# Side-chain changes in a nanobody designed against an S24 family peptidase

Target, an S24 family peptidase from an unclassified Paenibacillus (possibly one domain of it): MPCNSPFLKILYQIISSWRRNMGKFSYRATDNSMSGDRIYIGDVLIIEETQSYLPNEICAIANQSDISMLEFRRVEETETGHRLKASNIEIKEEIREHVIIVGRVVMAYRTP

Starting nanobody: EVQLVESGGGLVQAGGSLRLSCVASGIDIEGRPVAWYRQPPGNERDWVATIMGRKPYVADSVKGRFTVSRDNAKNTLYLQMNSLEPEDTATYYCWDNFFQIWGQGTLVTVSS

The site centred on the target's F25–R28 strand and D66–M69 loop, flanked by E49 and by Y12 and R20. The binder's CDR1 and CDR3 met the strand, CDR2 reached E49, and framework residues Y37 and W47 lay against the loop. Both chains are numbered sequentially, without an antibody numbering scheme.

All structures and binding outcomes were computed, and none was tested experimentally. Each trial altered the parent, meaning the best design up to that point.

## Trial 1: R54K

With R54K, the binder was predicted to bind about as well as the parent. This CDR2 position lost its salt bridge to the target's E49 but kept its backbone hydrogen bond there, suggesting that the charge pair was dispensable. The parent was retained.

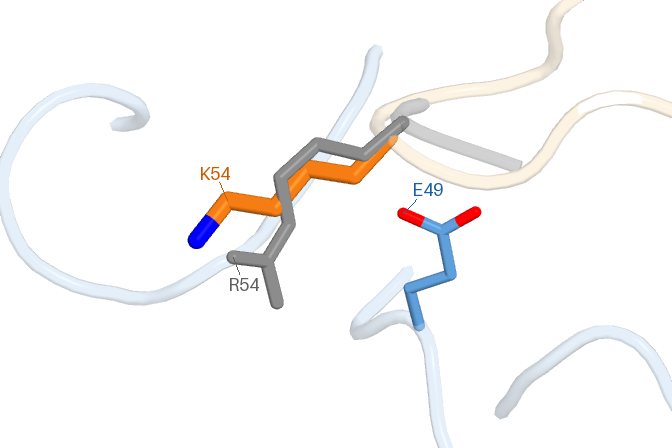
R54K near target E49, with the old side chain gray, the new one orange and target residues blue. Each close-up shows one of several predicted models, with close polar atoms joined by dashes; a bond that most other predictions lack is treated as absent in the text.

## Trial 2: G31D

The binder bearing G31D engaged the target about as tightly as the parent in the model. In CDR1, a backbone hydrogen bond to the target's S26 gave way to one with R19, perhaps an even exchange. Glycine stayed.

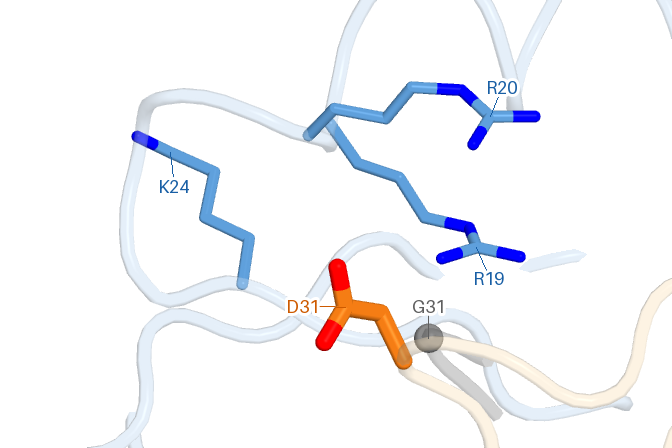
G31D with target R19, R20 and K24.

## Trial 3: F99W

Introducing F99W brought no real shift in predicted binding. The larger CDR3 ring kept the target's L8 and K9 but traded Y12 for C3 and N4, while binder E30 gained a salt bridge to R19. The change was not kept.

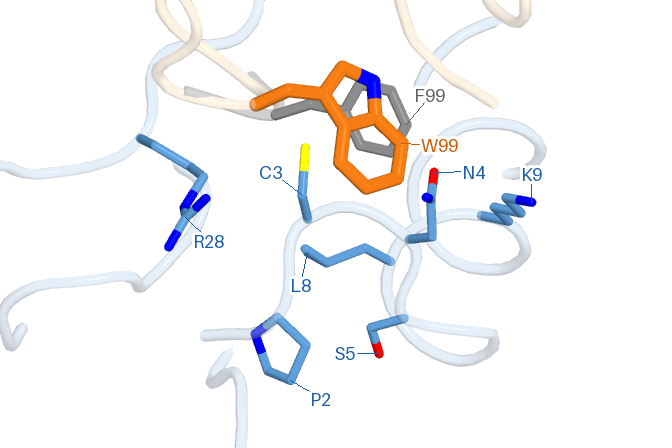
F99W with target C3, N4, L8 and K9.

## Trial 4: P33D

Carrying P33D, the binder formed a far weaker predicted interaction than the parent. Proline in CDR1 had rested on the target's F25 and Y27, and the variant could not be placed with confidence. Burying a charge against those rings was probably costly, and the change was rejected.

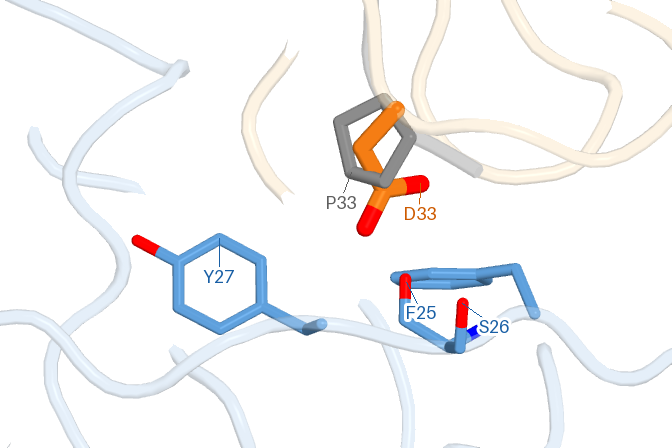
P33D, laid onto the earlier design's pose, with target F25, S26 and Y27.

## Trial 5: D28Q

With D28Q, the binder was expected to bind much as before. This CDR1 position kept its backbone hydrogen bond to the target's Y12 and lost its salt bridge to R20, while binder V2 gained a backbone bond to N4. The parent stood.

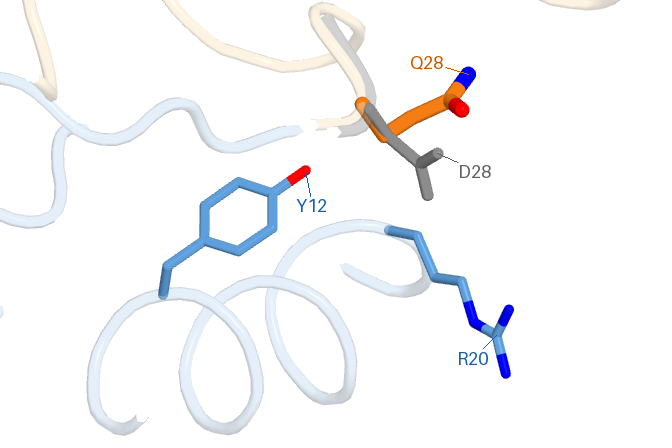
D28Q with target Y12 and R20.

## Trial 6: K55H

The K55H binder was modelled as engaging the target about as tightly as the parent. Histidine in CDR2 hydrogen-bonded to the target's E49, which lysine had only grazed, and binder W47 gained a bond to S68. Neither brought an evident benefit, and lysine stayed.

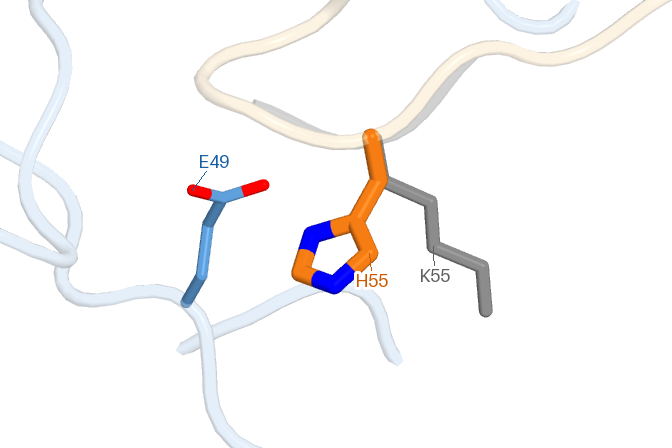
K55H with target E49.

## Trial 7: E30Q

Introducing E30Q left predicted binding essentially unchanged. Neutralising this CDR1 residue removed its salt bridge to the target's R20 and left only a glancing contact with R19. Other contacts shifted, but R20 again seemed a dispensable partner. The change was set aside.

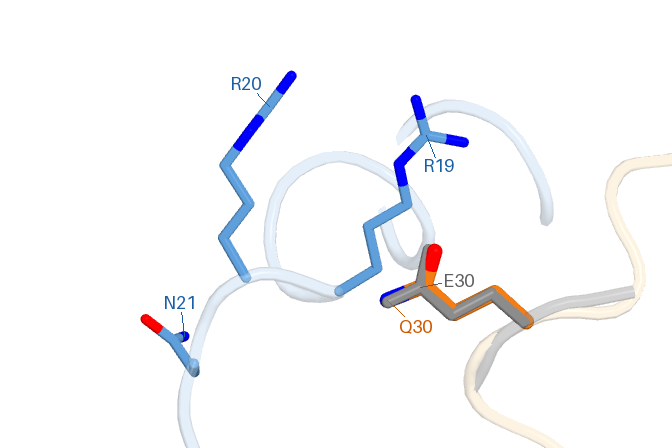
E30Q with target R19, R20 and N21.

## Trial 8: D28T

Carrying D28T, the binder formed a stronger predicted interaction and became the parent. Threonine made no lasting target contact, giving up both Y12 and R20, and binder I27 and F98 also left Y12. Hydrogen bonds appeared from binder W47, G53 and R54 to S68, E49 and N21, respectively. Glutamine had also lost the salt bridge without benefit, so the gain may have come from the binder settling differently.

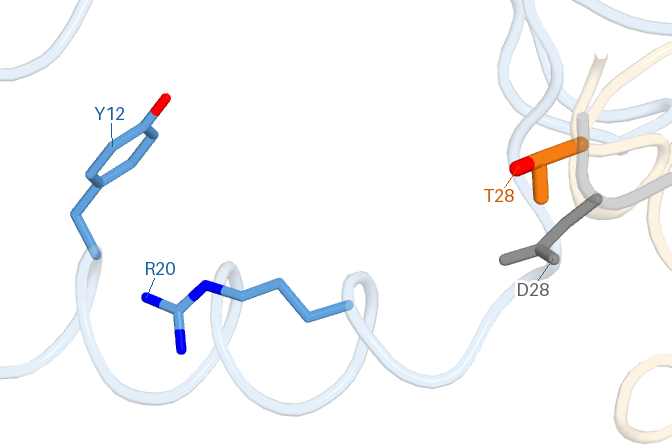
D28T with target Y12 and R20.

## Trial 9: P33L

With P33L, the binder was predicted to bind better, and the change was carried forward. Leucine kept proline's contacts with the target's F25 and Y27 and also reached S68 and L70, although binder M52 left L70 and W47 lost its bond to S68. A longer nonpolar side chain plausibly filled the space between strand and loop more fully.

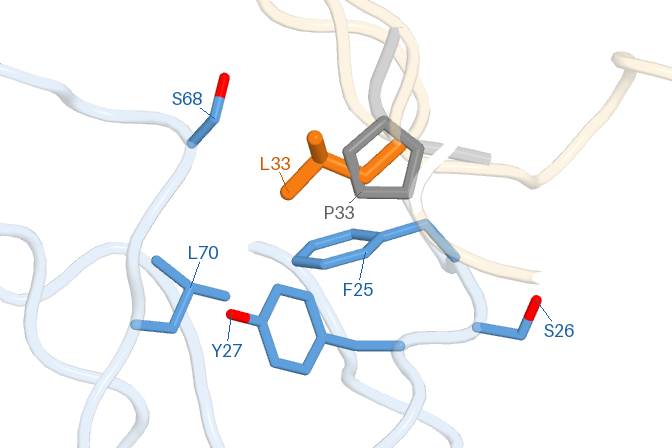
P33L with target F25, Y27, S68 and L70.

## Trial 10: R32N and F98L

The binder bearing R32N and F98L engaged the target more tightly in the model, and both changes were kept. CDR1 position 32 only skimmed the strand before and after. In CDR3, leucine preserved the contact with the target's V44 and the backbone bond to R28, and added L11, I15 and S26. It may have fitted this largely nonpolar patch better than a rigid ring, but neither change was tested alone.

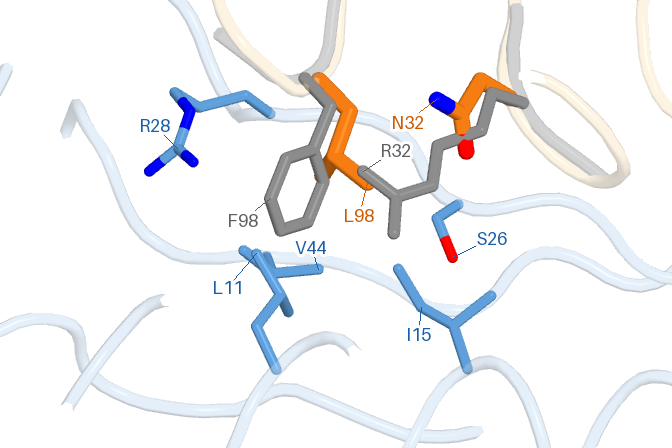
F98L and R32N with target L11, I15, S26, R28 and V44, the old binder laid onto the new pose.

## Trial 11: N97Q

Introducing N97Q improved predicted binding and gave a new parent. Like asparagine, glutamine in CDR3 lay against the target's Y27 and hydrogen-bonded to the R28 backbone. It also packed against R28, as did the neighbouring binder L98. The extra methylene apparently added contact without sacrificing the bond.

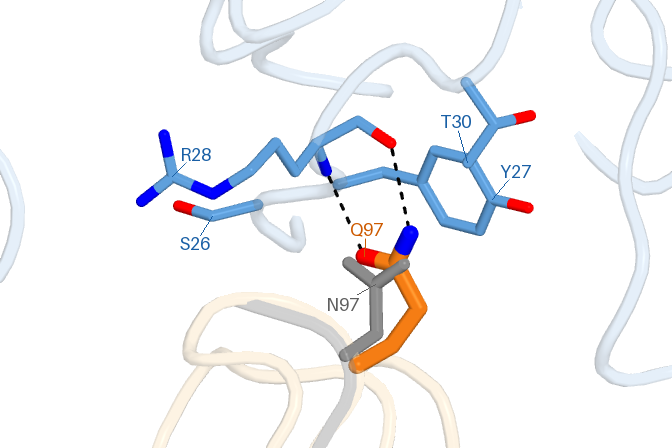
N97Q with target Y27 and R28.

## Trial 12: K55R and L98M

Carrying K55R and L98M, the binder roughly matched the parent's predicted interaction. Arginine kept the backbone bond to the target's E49 but not the packing, and methionine held R28 and V44 while losing S26. Both conservative changes seemed tolerated, but neither was adopted.

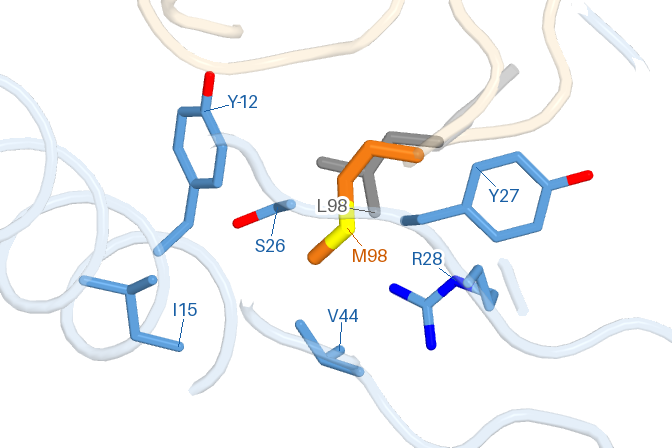
L98M with target S26, R28 and V44.

## Trial 13: L33Y

With L33Y, the binder was predicted to bind far worse. Tyrosine kept the target's Y27, reached L70 and hydrogen-bonded to the backbone of I67 and S68, but it lost F25. Binder Y37 and W47 also lost D66. The ring was probably too large, disturbing the framework's hold on the loop, and leucine stayed.

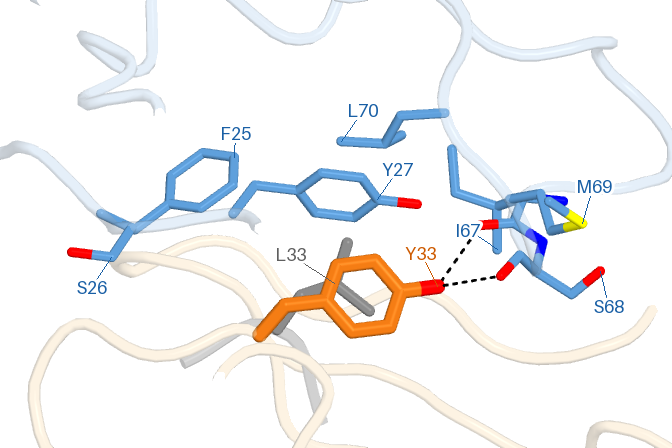
L33Y with target F25, Y27, I67, S68 and L70.

## Trial 14: G53A

The G53A binder was computed to engage the target about as tightly as the parent. In CDR2, glycine's backbone bond to the target's E49 was replaced by packing against G23, K24, F25 and E49. There was apparently room for a methyl group but no net gain, so glycine remained.

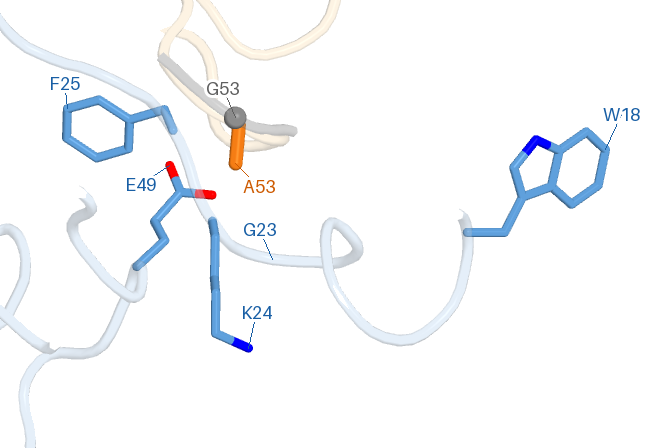
G53A with target G23, K24, F25 and E49.

## Trial 15: R54D and K55S

Introducing R54D and K55S produced no appreciable shift in predicted binding. Aspartate kept the backbone bond to the target's E49 despite their like charges, and serine also hydrogen-bonded to E49, while binder G53 lost its bond. This CDR2 turn thus seemed not to need positive charge. The parent was unchanged.

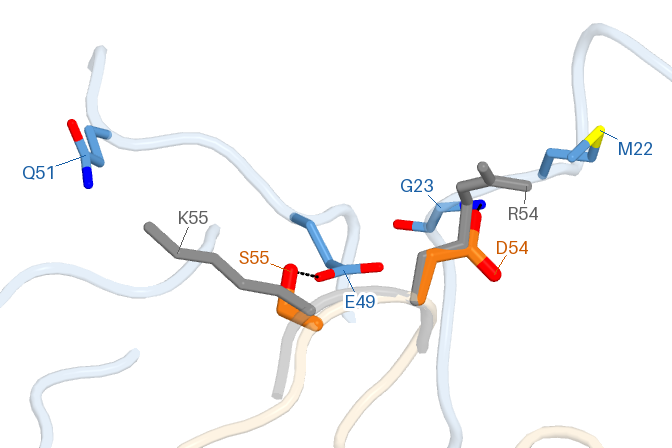
R54D and K55S with target G23, E49 and Q51.

## Trial 16: L33S and M52Y

Carrying L33S and M52Y, the binder formed a weaker predicted interaction, and the pair was discarded. Serine only brushed the strand and lost the target's F25. Tyrosine in CDR2 kept methionine's contacts with F25, I67 and V102, added S68 and L70, and bonded to the loop backbone, while binder T50 lost its bond to S68 and W95 left M69. Either lost packing at 33 or added bulk at 52 could have been responsible.

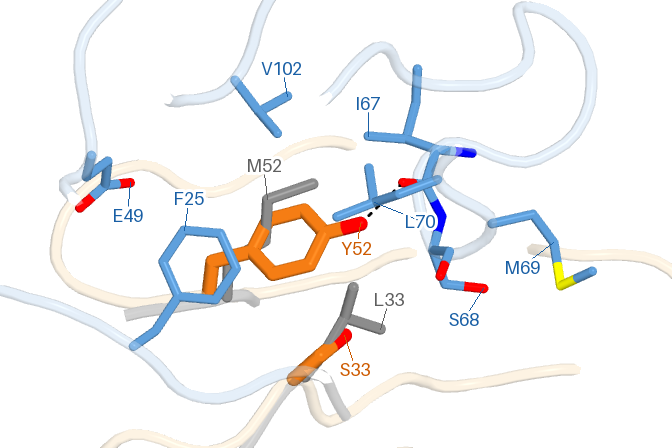
M52Y and L33S with target F25, I67, S68, L70 and V102.

## Trial 17: Q97Y

With Q97Y, the binder was predicted to bind far worse, and glutamine was retained. Tyrosine lay against the target's Y27 and S68 but no longer packed on R28, bonding to it only backbone to backbone. Across the interface, binder G53 and K55 lost their bonds to E49 and Y57 left V102, suggesting that the bulky ring shifted the binder.

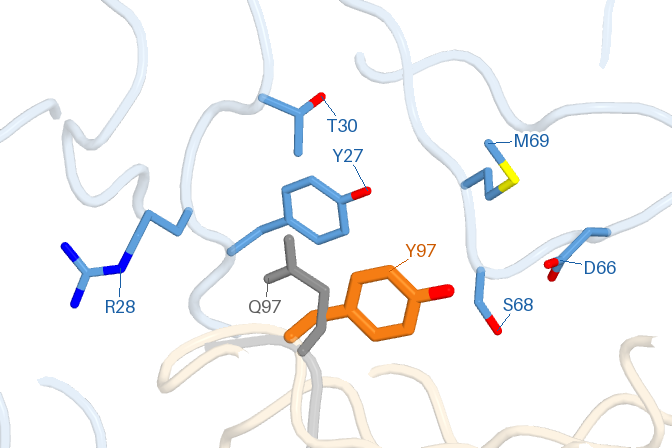
Q97Y with target Y27, R28 and S68.

## The final design and the target's preferences

The best design came from trial 11 and carried D28T, R32N, P33L, N97Q and F98L. Its interface was modelled with confidence, and its predicted binding was far better than that of the starting nanobody.

Final sequence: EVQLVESGGGLVQAGGSLRLSCVASGITIEGNLVAWYRQPPGNERDWVATIMGRKPYVADSVKGRFTVSRDNAKNTLYLQMNSLEPEDTATYYCWDQLFQIWGQGTLVTVSS

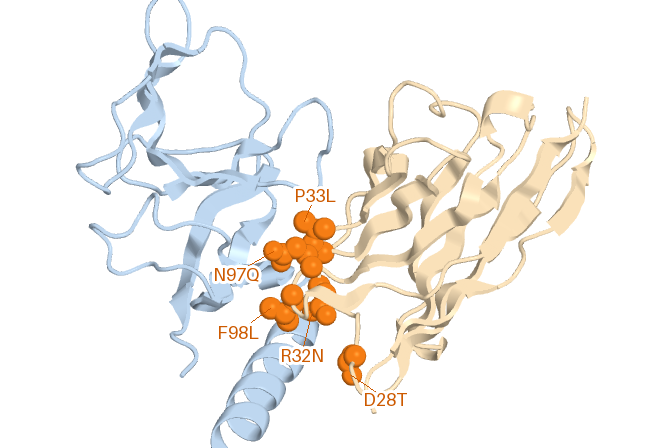
The final complex, with the target pale blue, the binder pale orange and side chains that differ from the start as orange spheres.

The predictions favored close packing along the target's F25–R28 strand. At binder position 33 they preferred a medium nonpolar side chain, leucine, against F25 and Y27. At 97 they preferred glutamine, a slender amide able to reach the R28 backbone. Leucine or methionine appeared to suit position 98 beside V44, though each was introduced with another change. Threonine was favored at 28 despite making no steady contact.

Binder Y37, W47, T50, M52, Y57 and W95 held the target's D66–M69 loop through aromatic and nonpolar packing and hydroxyl hydrogen bonds, although only M52 was varied. Positions 53–55 met E49 mainly through their backbone and tolerated varied side chains, and salt bridges to E49 or R20 appeared to add little. The predictions argued against aspartate at 33, tyrosine at 33 or 97, and serine at 33 paired with tyrosine at 52. In this central region, they favored side chains that fitted the space over bulkier ones, even when those offered new hydrogen bonds.